# Fitting a nanobody to a death-on-curing family protein

How does a binder cover a helical surface where leucine and isoleucine lie among lysine, arginine and aspartate? Burying hydrocarbon is favorable, but burying a charge without a partner is costly. This site on a death-on-curing family protein from Caldicellulosiruptor poses that problem.

Target sequence: MIMLSIEDVLLIAKKLIERFGGTFGIRNKGLLESSLNNAFQTFDGEELYKTDVEKIAVISYSIIRNHPMIDGNKRLGISVLLILCKLNNIILEYTREEAVDLAVRIAEGSIDIEDVVEWIKKHEKK

Starting nanobody: EVQLLESGGGEVQPGGSLRLSCAASGFTFSRYIMSWYRQAPGKQREWVSEIVPRGRAEYAESVKGRFTISRDNAKNTLYLQMSSLRAEDTAVYYCAKTFSFGFMKEAFHWGQGTLVTVKP

Backbone model:
Amino acid sequence: MIMLSIEDVLLIAKKLIERFGGTFGIRNKGLLESSLNNAFQTFDGEELYKTDVEKIAVISYSIIRNHPMIDGNKRLGISVLLILCKLNNIILEYTREEAVDLAVRIAEGSIDIEDVVEWIKKHEKK
Amino acid sequence: EVQLLESGGGEVQPGGSLRLSCAASGFTFSRYIMSWYRQAPGKQREWVSEIVPRGRAEYAESVKGRFTISRDNAKNTLYLQMSSLRAEDTAVYYCAKTFSFGFMKEAFHWGQGTLVTVKP
């Protein structure tokens, strides 16, 4: 899987703040690191999240739920999801409204990781 | 540090062709979306084309069918083949390391640019 570094994610976060407003800053660096690394965790020697779609969903979900940045966590989470899909040949077809809705529902706690996986599969163009 | 060095600009007649190159260093070129932007005199810099790591390309409507973006990941080089050039294609062309998705194109590092002049 082609992945973003923490430096890449911070550059994206900074650009999103510059464009949409708020305060650029890290609230909790450990939570940002774990949000990126959690997708690759293993249990009993086996990856918990086996597919690229599952890993991407976990990363986006974790950024939004763990709130590692001062501002812009919803925008960052959905932006990282869309970029990682693009980097890994997962071609999505979606409206801006659909992407915003997904991020809002994650933040509200109304959906879980499996729902994010289903959103990606539903919007994947084959 | 990220370095992007464009070359291949010059003067050309309308309908002519040019090939631009961008030599990249200081990052893992094969992992990033690469883009061309251009800036005509008195205008804002505009997105021209992008190419993902595995070779899928997108183009601005104004250049579609005339320009071809490509990359050589082994040589860390980005290319833009321009044909059927028009006066409105006159601009400084910039190589960029970008993060882009659907409705948002964001360049994070820029080259110094190479000038393309299409003569009247």

All structures and binding effects here are computed, and none is measured. Numbering is sequential along each chain, without an antibody scheme. Each trial makes substitutions in the template, the best binder so far.

## CDR2 and CDR3 along the helices

Q: Binder E50 forms a salt bridge with target K86, and binder F108 rests on target L11, I12 and K15. What do E to N at position 50 and F to R at position 108 do to the strength of the complex?

A: They weaken it greatly in the prediction, leaving no reliable pose. Losing a charge pair and putting a charge against hydrocarbon could both contribute. The template stays.

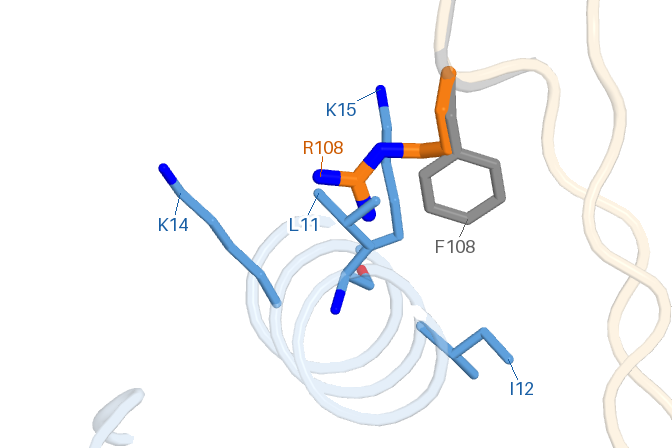
F to R at position 108, overlaid on the earlier pose, with the old side chain gray, the new orange, and target L11, I12 and K15 blue. Here and below, any dashes link polar atoms that lie close in one sampled model; the discussion ignores those that don't recur across predictions.

Q: Binder E106 grazes target K15 and R19. Is the binder improved by E to D at position 106?

A: It appears not; predicted binding is similar, and the template stays. The shorter acid meets target K15 and pairs with R19, perhaps offsetting a lost hydrogen bond from the binder's G102 backbone to target Y94.

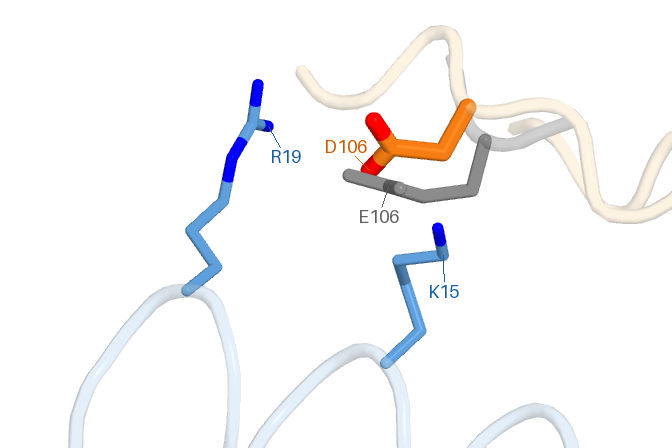
E to D at position 106, beside target K15 and R19.

Q: Binder S100 hydrogen-bonds to target K86, binder F101 covers target S79, L82 and I83, and binder F103 meets target Y94 and R96. Is my colleague right that S to K at position 100, F to I at position 101 and F to E at position 103 worsen binding?

A: Yes, predicted binding is far poorer, with no dependable pose. Removing both rings probably sacrifices buried surface, while the new lysine may repel target K86.

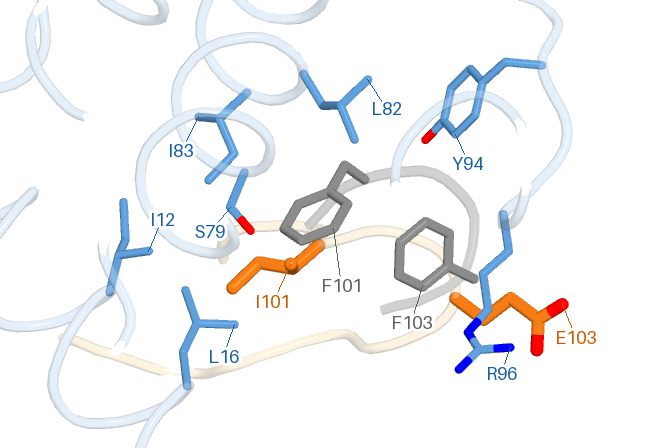
F to I at position 101 and F to E at position 103, near target L82, I83, Y94 and R96.

Q: Binder S100, F101 and F108 retain the contacts described above. Should I expect S to R at position 100, F to S at position 101 and F to L at position 108 to boost binding?

A: No, expect a decline, so the template stays. Binder R100 bonds to target K86 through backbone, but S101 reaches only target I83, and L108 only target L11. Binder F103 shifts from target Y94 toward F20, I78 and L82, apparently without making up for the smaller side chains.

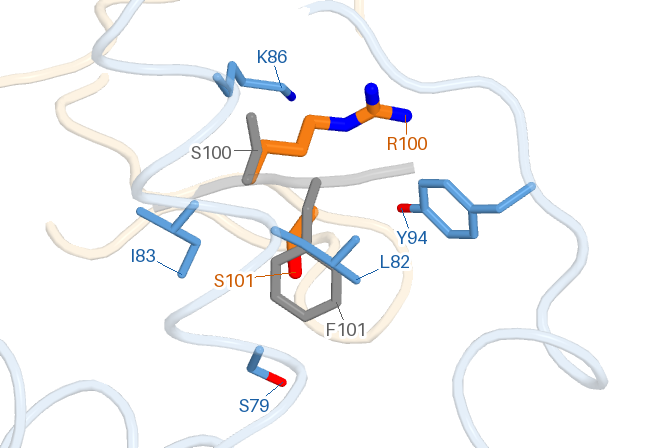
S to R at position 100 and F to S at position 101, near target I83 and K86.

## CDR1 and the center of CDR3

Q: Binder R31 hydrogen-bonds to the backbone of target M3. Could R to N at position 31 weaken the interaction?

A: Unlikely; it is predicted to strengthen it, and N31 enters the template. Asparagine lies against target I2, possibly at less cost than holding a long, charged arginine still.

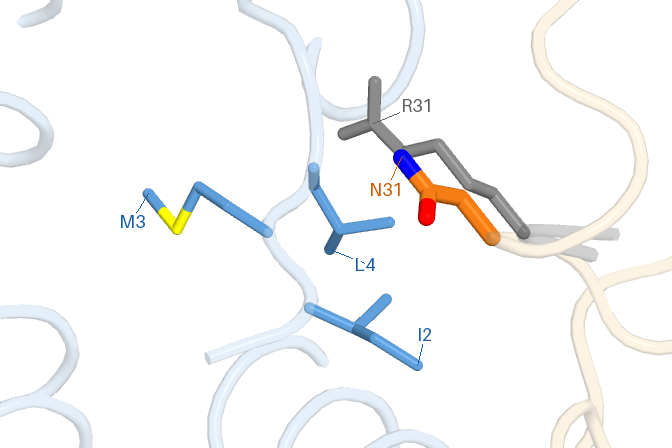
R to N at position 31, beside target I2, M3 and L4.

Q: Binder N31 touches target I2, S100 bonds to target K86, and M104 contacts target L16 and R19. What do N to R at position 31, S to G at position 100 and M to F at position 104 do to the complex?

A: They weaken it in the model and are dropped. Binder R31 regains target M3, G100 hardly reaches target K86, and F104 meets target R19 and F20. Restoring arginine likely explains some of the loss, and glycine may loosen CDR3, which loses contacts with target I12, S79 and Y94.

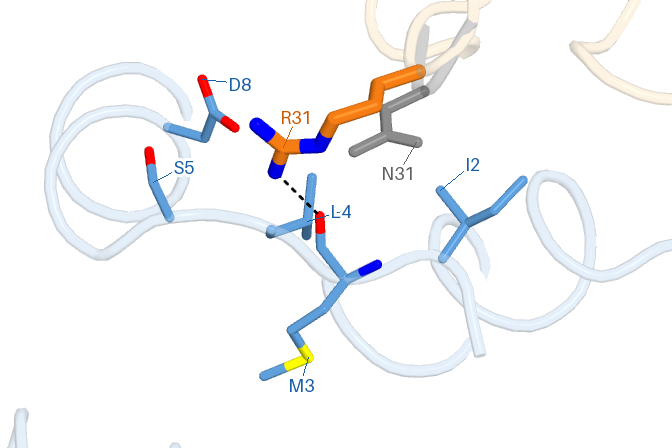
N to R at position 31, near target I2, M3 and D8.

Q: Binder S100 bonds to target K86, and the binder's G102 backbone to target Y94. Is the binder improved by S to V at position 100 and G to I at position 102?

A: It appears not; predicted binding worsens sharply, and the template stays. Valine touches target K86 but lacks a hydroxyl, while isoleucine only skims target I78, L82, Y94 and R96. The branched side chains may distort the loop, outweighing a new salt bridge from binder E58 to target K86.

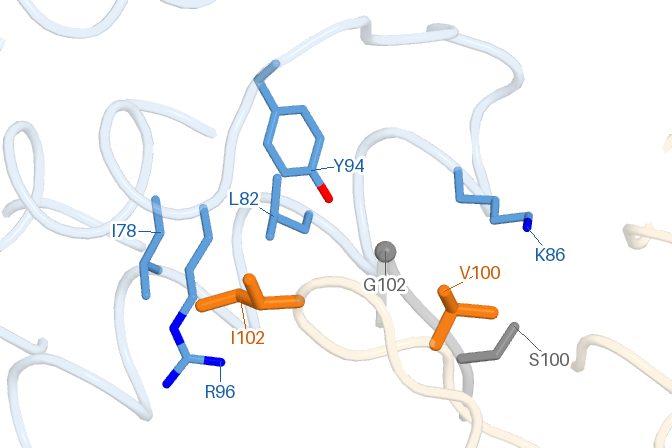
S to V at position 100 and G to I at position 102, near target L82, K86 and Y94.

## CDR2 and the flanks of CDR3

Q: Binder P53 sits against target I2 and L87, and binder K97 brushes target D8. Is my colleague right that P to A at position 53 and K to Y at position 97 worsen binding?

A: Yes, greatly, according to the prediction, and neither is kept. No trustworthy pose emerges. Proline may shape CDR2 as well as supplying nonpolar contact, but either substitution could be responsible.

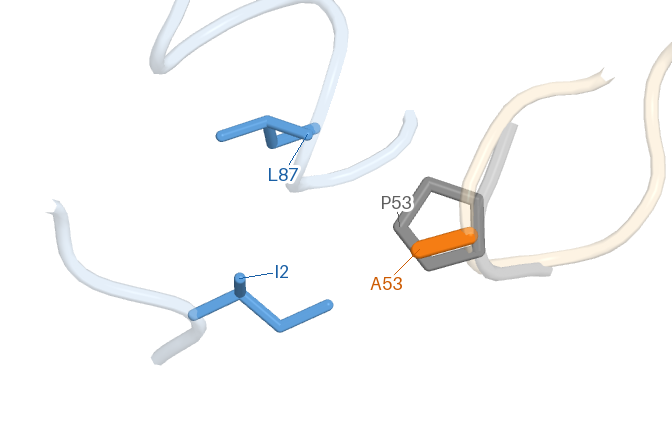
P to A at position 53, beside target I2 and L87.

Q: Binder R54 contacts target N88, and binder R56 target I91. Should I expect R to N at position 54 and R to Y at position 56 to boost binding?

A: No, expect no real change; the template stays. Binder N54 hydrogen-bonds to target N89, and Y56 keeps the contact with target I91, suggesting a tolerant edge.

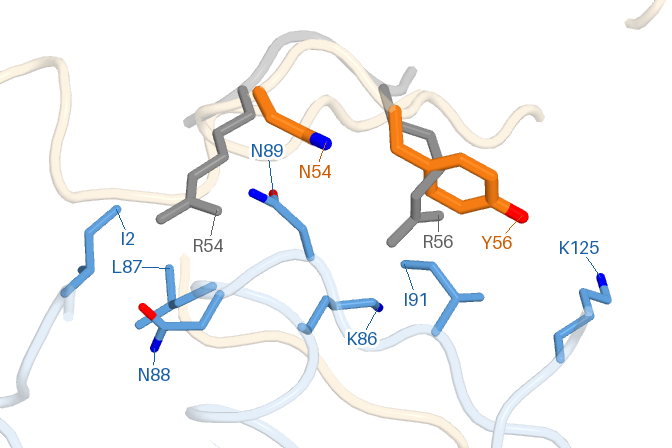
R to N at position 54 and R to Y at position 56, near target N88, N89 and I91.

Q: Binder A107 scarcely reaches target K15. Could A to D at position 107 weaken the interaction?

A: Yes, the predicted loss is large, so alanine stays. Aspartate also only grazes target K15, and the contacts do not explain the result.

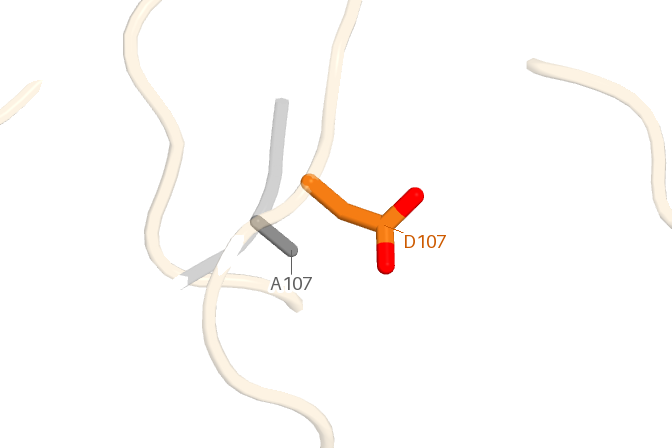
A to D at position 107, with no target residue close enough to draw.

## The loops over the target's nonpolar patches

Q: Binder N31 touches target I2, and the binder's G102 backbone bonds to target Y94. What do N to Y at position 31 and G to I at position 102 do to the complex?

A: They weaken it severely in the model, give no credible pose and are dropped. Both variants with binder I102 fare badly, hinting at a poor fit, though neither isolates it.

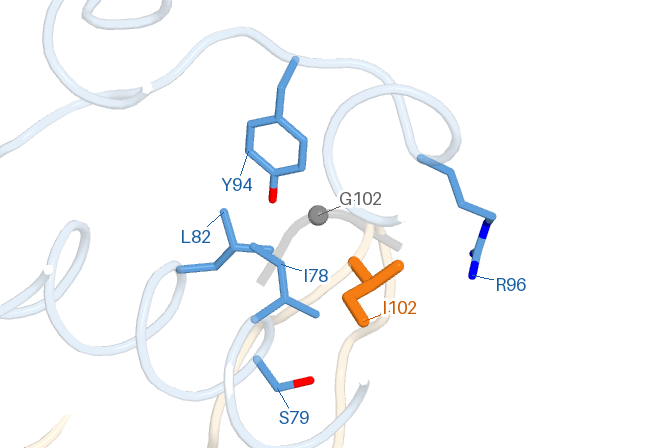
G to I at position 102, near target I78, L82 and Y94.

Q: Binder F99 nestles among target L4, D8, I12 and I83. Is the binder improved by F to A at position 99?

A: It appears not; predicted binding falls steeply, so F99 stays. Alanine retains only a faint contact with target I83. The ring probably fills a largely nonpolar hollow that a methyl group cannot.

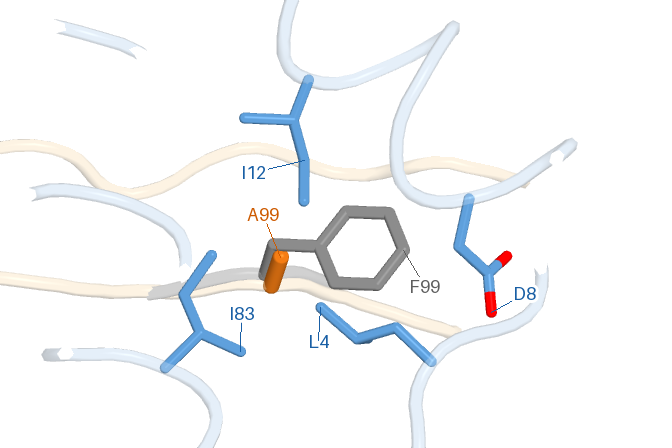
F to A at position 99, among target L4, D8, I12 and I83.

Q: Binder V52 leans on target K86, and binder M104 on target L16 and R19. Is my colleague right that V to T at position 52 and M to F at position 104 worsen binding?

A: No, predicted binding is stronger, and both enter the template. Binder T52 keeps target K86, while F104 covers target K15 and L16. Elsewhere, binder E58 pairs with target K86, E106 meets target K15, and G102 loses its bond to target Y94. The ring may cover hydrocarbon better, but it also appeared in a poorer variant and cannot take sole credit.

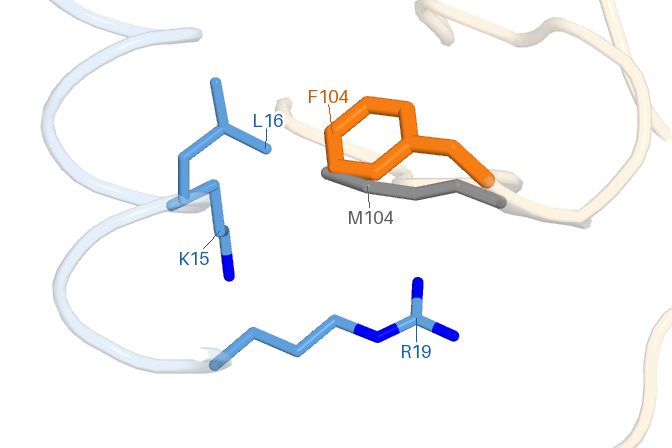
M to F at position 104, beside target K15, L16 and R19.

## The aromatic residues of CDR3 and their neighbors

Q: Binder F108 covers target L11, I12 and K15, while binder H109 grazes target L11. Should I expect F to W at position 108 and H to W at position 109 to boost binding?

A: No, expect a decline; the template stays. Binder W108 holds only target L11, and W109 finds no consistent partner. The larger rings seem to fit less closely.

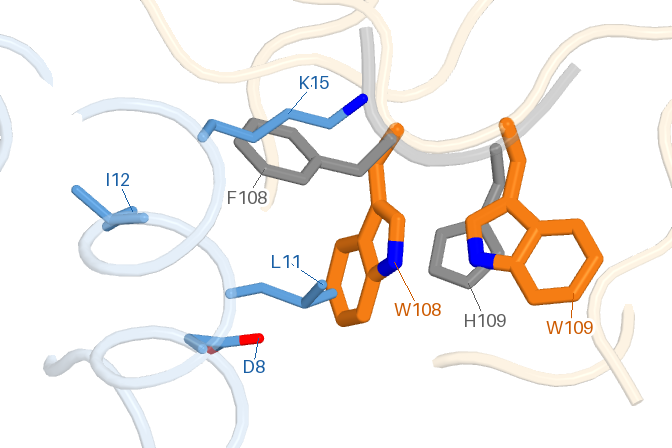
F to W at position 108 and H to W at position 109, near target L11, I12 and K15.

Q: Binder F101 covers target S79, L82 and I83, binder G102 skims target Y94, and binder E106 touches target K15 and pairs with R19. Could F to Y at position 101, G to P at position 102 and E to D at position 106 weaken the interaction?

A: Unlikely; they are predicted to strengthen it, and all enter the template. Binder P102 takes over target S79, L82 and I83, while Y101 moves to target I12 and K15, which binder F108 gives up. Binder D106 pairs with target K15, and binder F99, F103 and F104 gain target L11, Y94 and F20, respectively. Proline may brace a better-fitting loop, though its effect is not isolated.

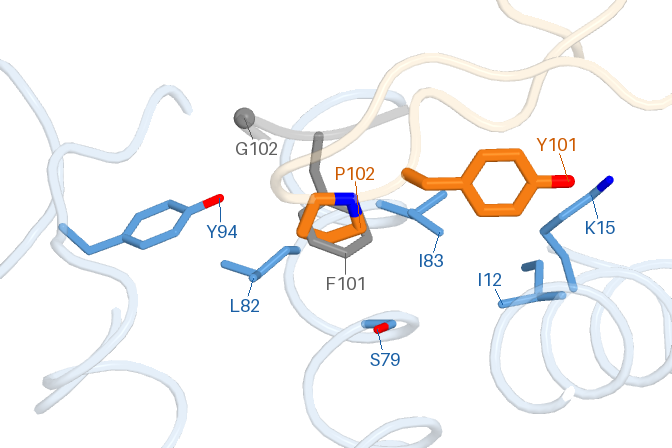
F to Y at position 101 and G to P at position 102, with the old binder overlaid on the new pose, near target I12, K15, L82 and I83.

Q: Binder N31 touches target I2, and binder P102 covers target S79, L82 and I83. What do N to R at position 31 and P to G at position 102 do to the complex?

A: They weaken it greatly in the prediction and are dropped. Hydrogen bonds to target M3 and Y94 return, but binder Y101 leaves target I12 and K15 for L16, R19 and S79. Arginine already fared worse than asparagine alone, and losing proline's support probably adds to the cost.

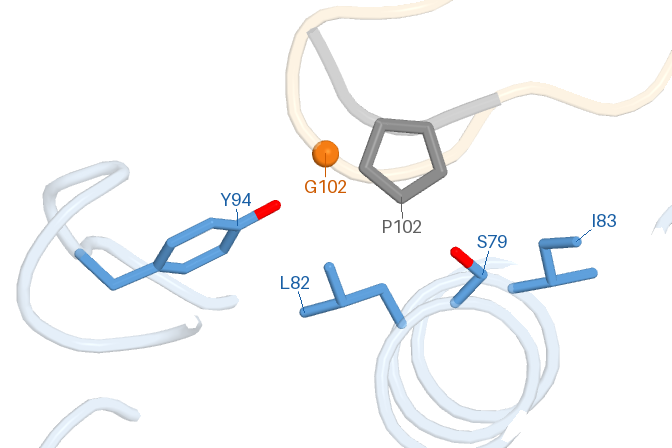
P to G at position 102, beside target S79, L82, I83 and Y94.

Q: Binder F103 lies along target Y94, T95 and R96. Is the binder improved by F to Y at position 103?

A: It appears not; predicted binding worsens, and the template stays. Tyrosine keeps those contacts and adds hydrogen bonds to target R19 and the backbone of Y94 and R96. However, binder Y101 moves from target I12 and K15 to S79 and L82, and binder F99 loses target L11. Accommodating the hydroxyl may cost more than it gains.

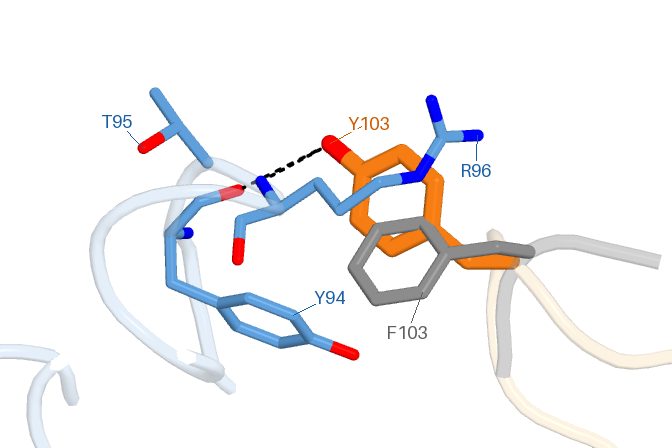
F to Y at position 103, beside target Y94, T95 and R96.

Q: With binder F103 still along target Y94, T95 and R96, is my colleague right that F to L at position 103 worsens binding?

A: Yes, predicted binding is far poorer, so F103 stays. Leucine contacts target F20 and R96, while binder P102 loses target I83 and F104 loses target K15. A flat ring seems to help seat the neighboring residues.

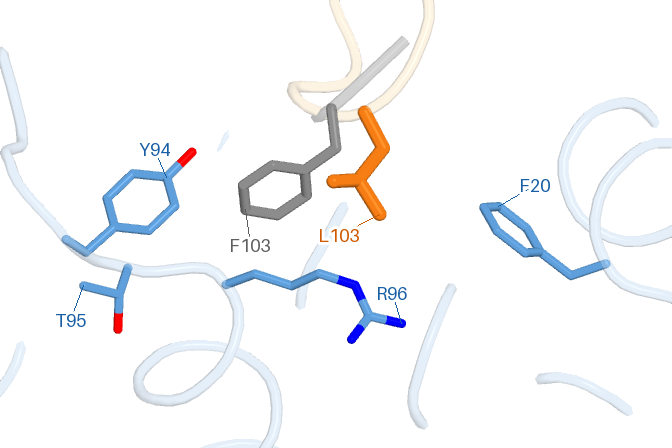
F to L at position 103, near target F20, Y94, T95 and R96.

## The whole interface

The best design is predicted to bind far better than the start, with a confidently modelled interface. Its new residues are N31, T52, Y101, P102, F104 and D106.

Final nanobody: EVQLLESGGGEVQPGGSLRLSCAASGFTFSNYIMSWYRQAPGKQREWVSEITPRGRAEYAESVKGRFTISRDNAKNTLYLQMSSLRAEDTAVYYCAKTFSYPFFKDAFHWGQGTLVTVKP

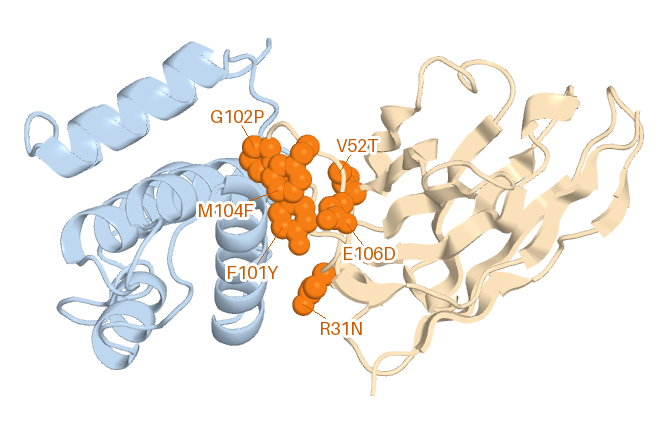
The final complex, with the target pale blue, the binder pale orange and side chains that differ from the start as orange spheres.

The predictions favor a CDR3 that lays rings across the target's nonpolar surface. The clearest evidence is for binder F99, between the helices, and F103, along target Y94 to R96. Binder Y101, P102 and D106 are favored as a group, as are T52 and F104. At binder position 31, asparagine is preferred to arginine.

The favored design also gives target charges polar partners: binder E50, E58 and S100 for target K86, binder D106 for target K15, and binder Y32 for target D8. It keeps binder P53 and F108 against hydrocarbon, though their individual worth is untested. Binder positions 54 and 56 appear more forgiving.

The predictions argue against alanine at binder position 99, leucine or tyrosine at 103, and aspartate at 107. Less certainly, since these came in combinations, they disfavor replacing binder S100 or F108 and placing isoleucine at 102. They also discourage gaining hydrogen bonds at the expense of the loop's nonpolar fit.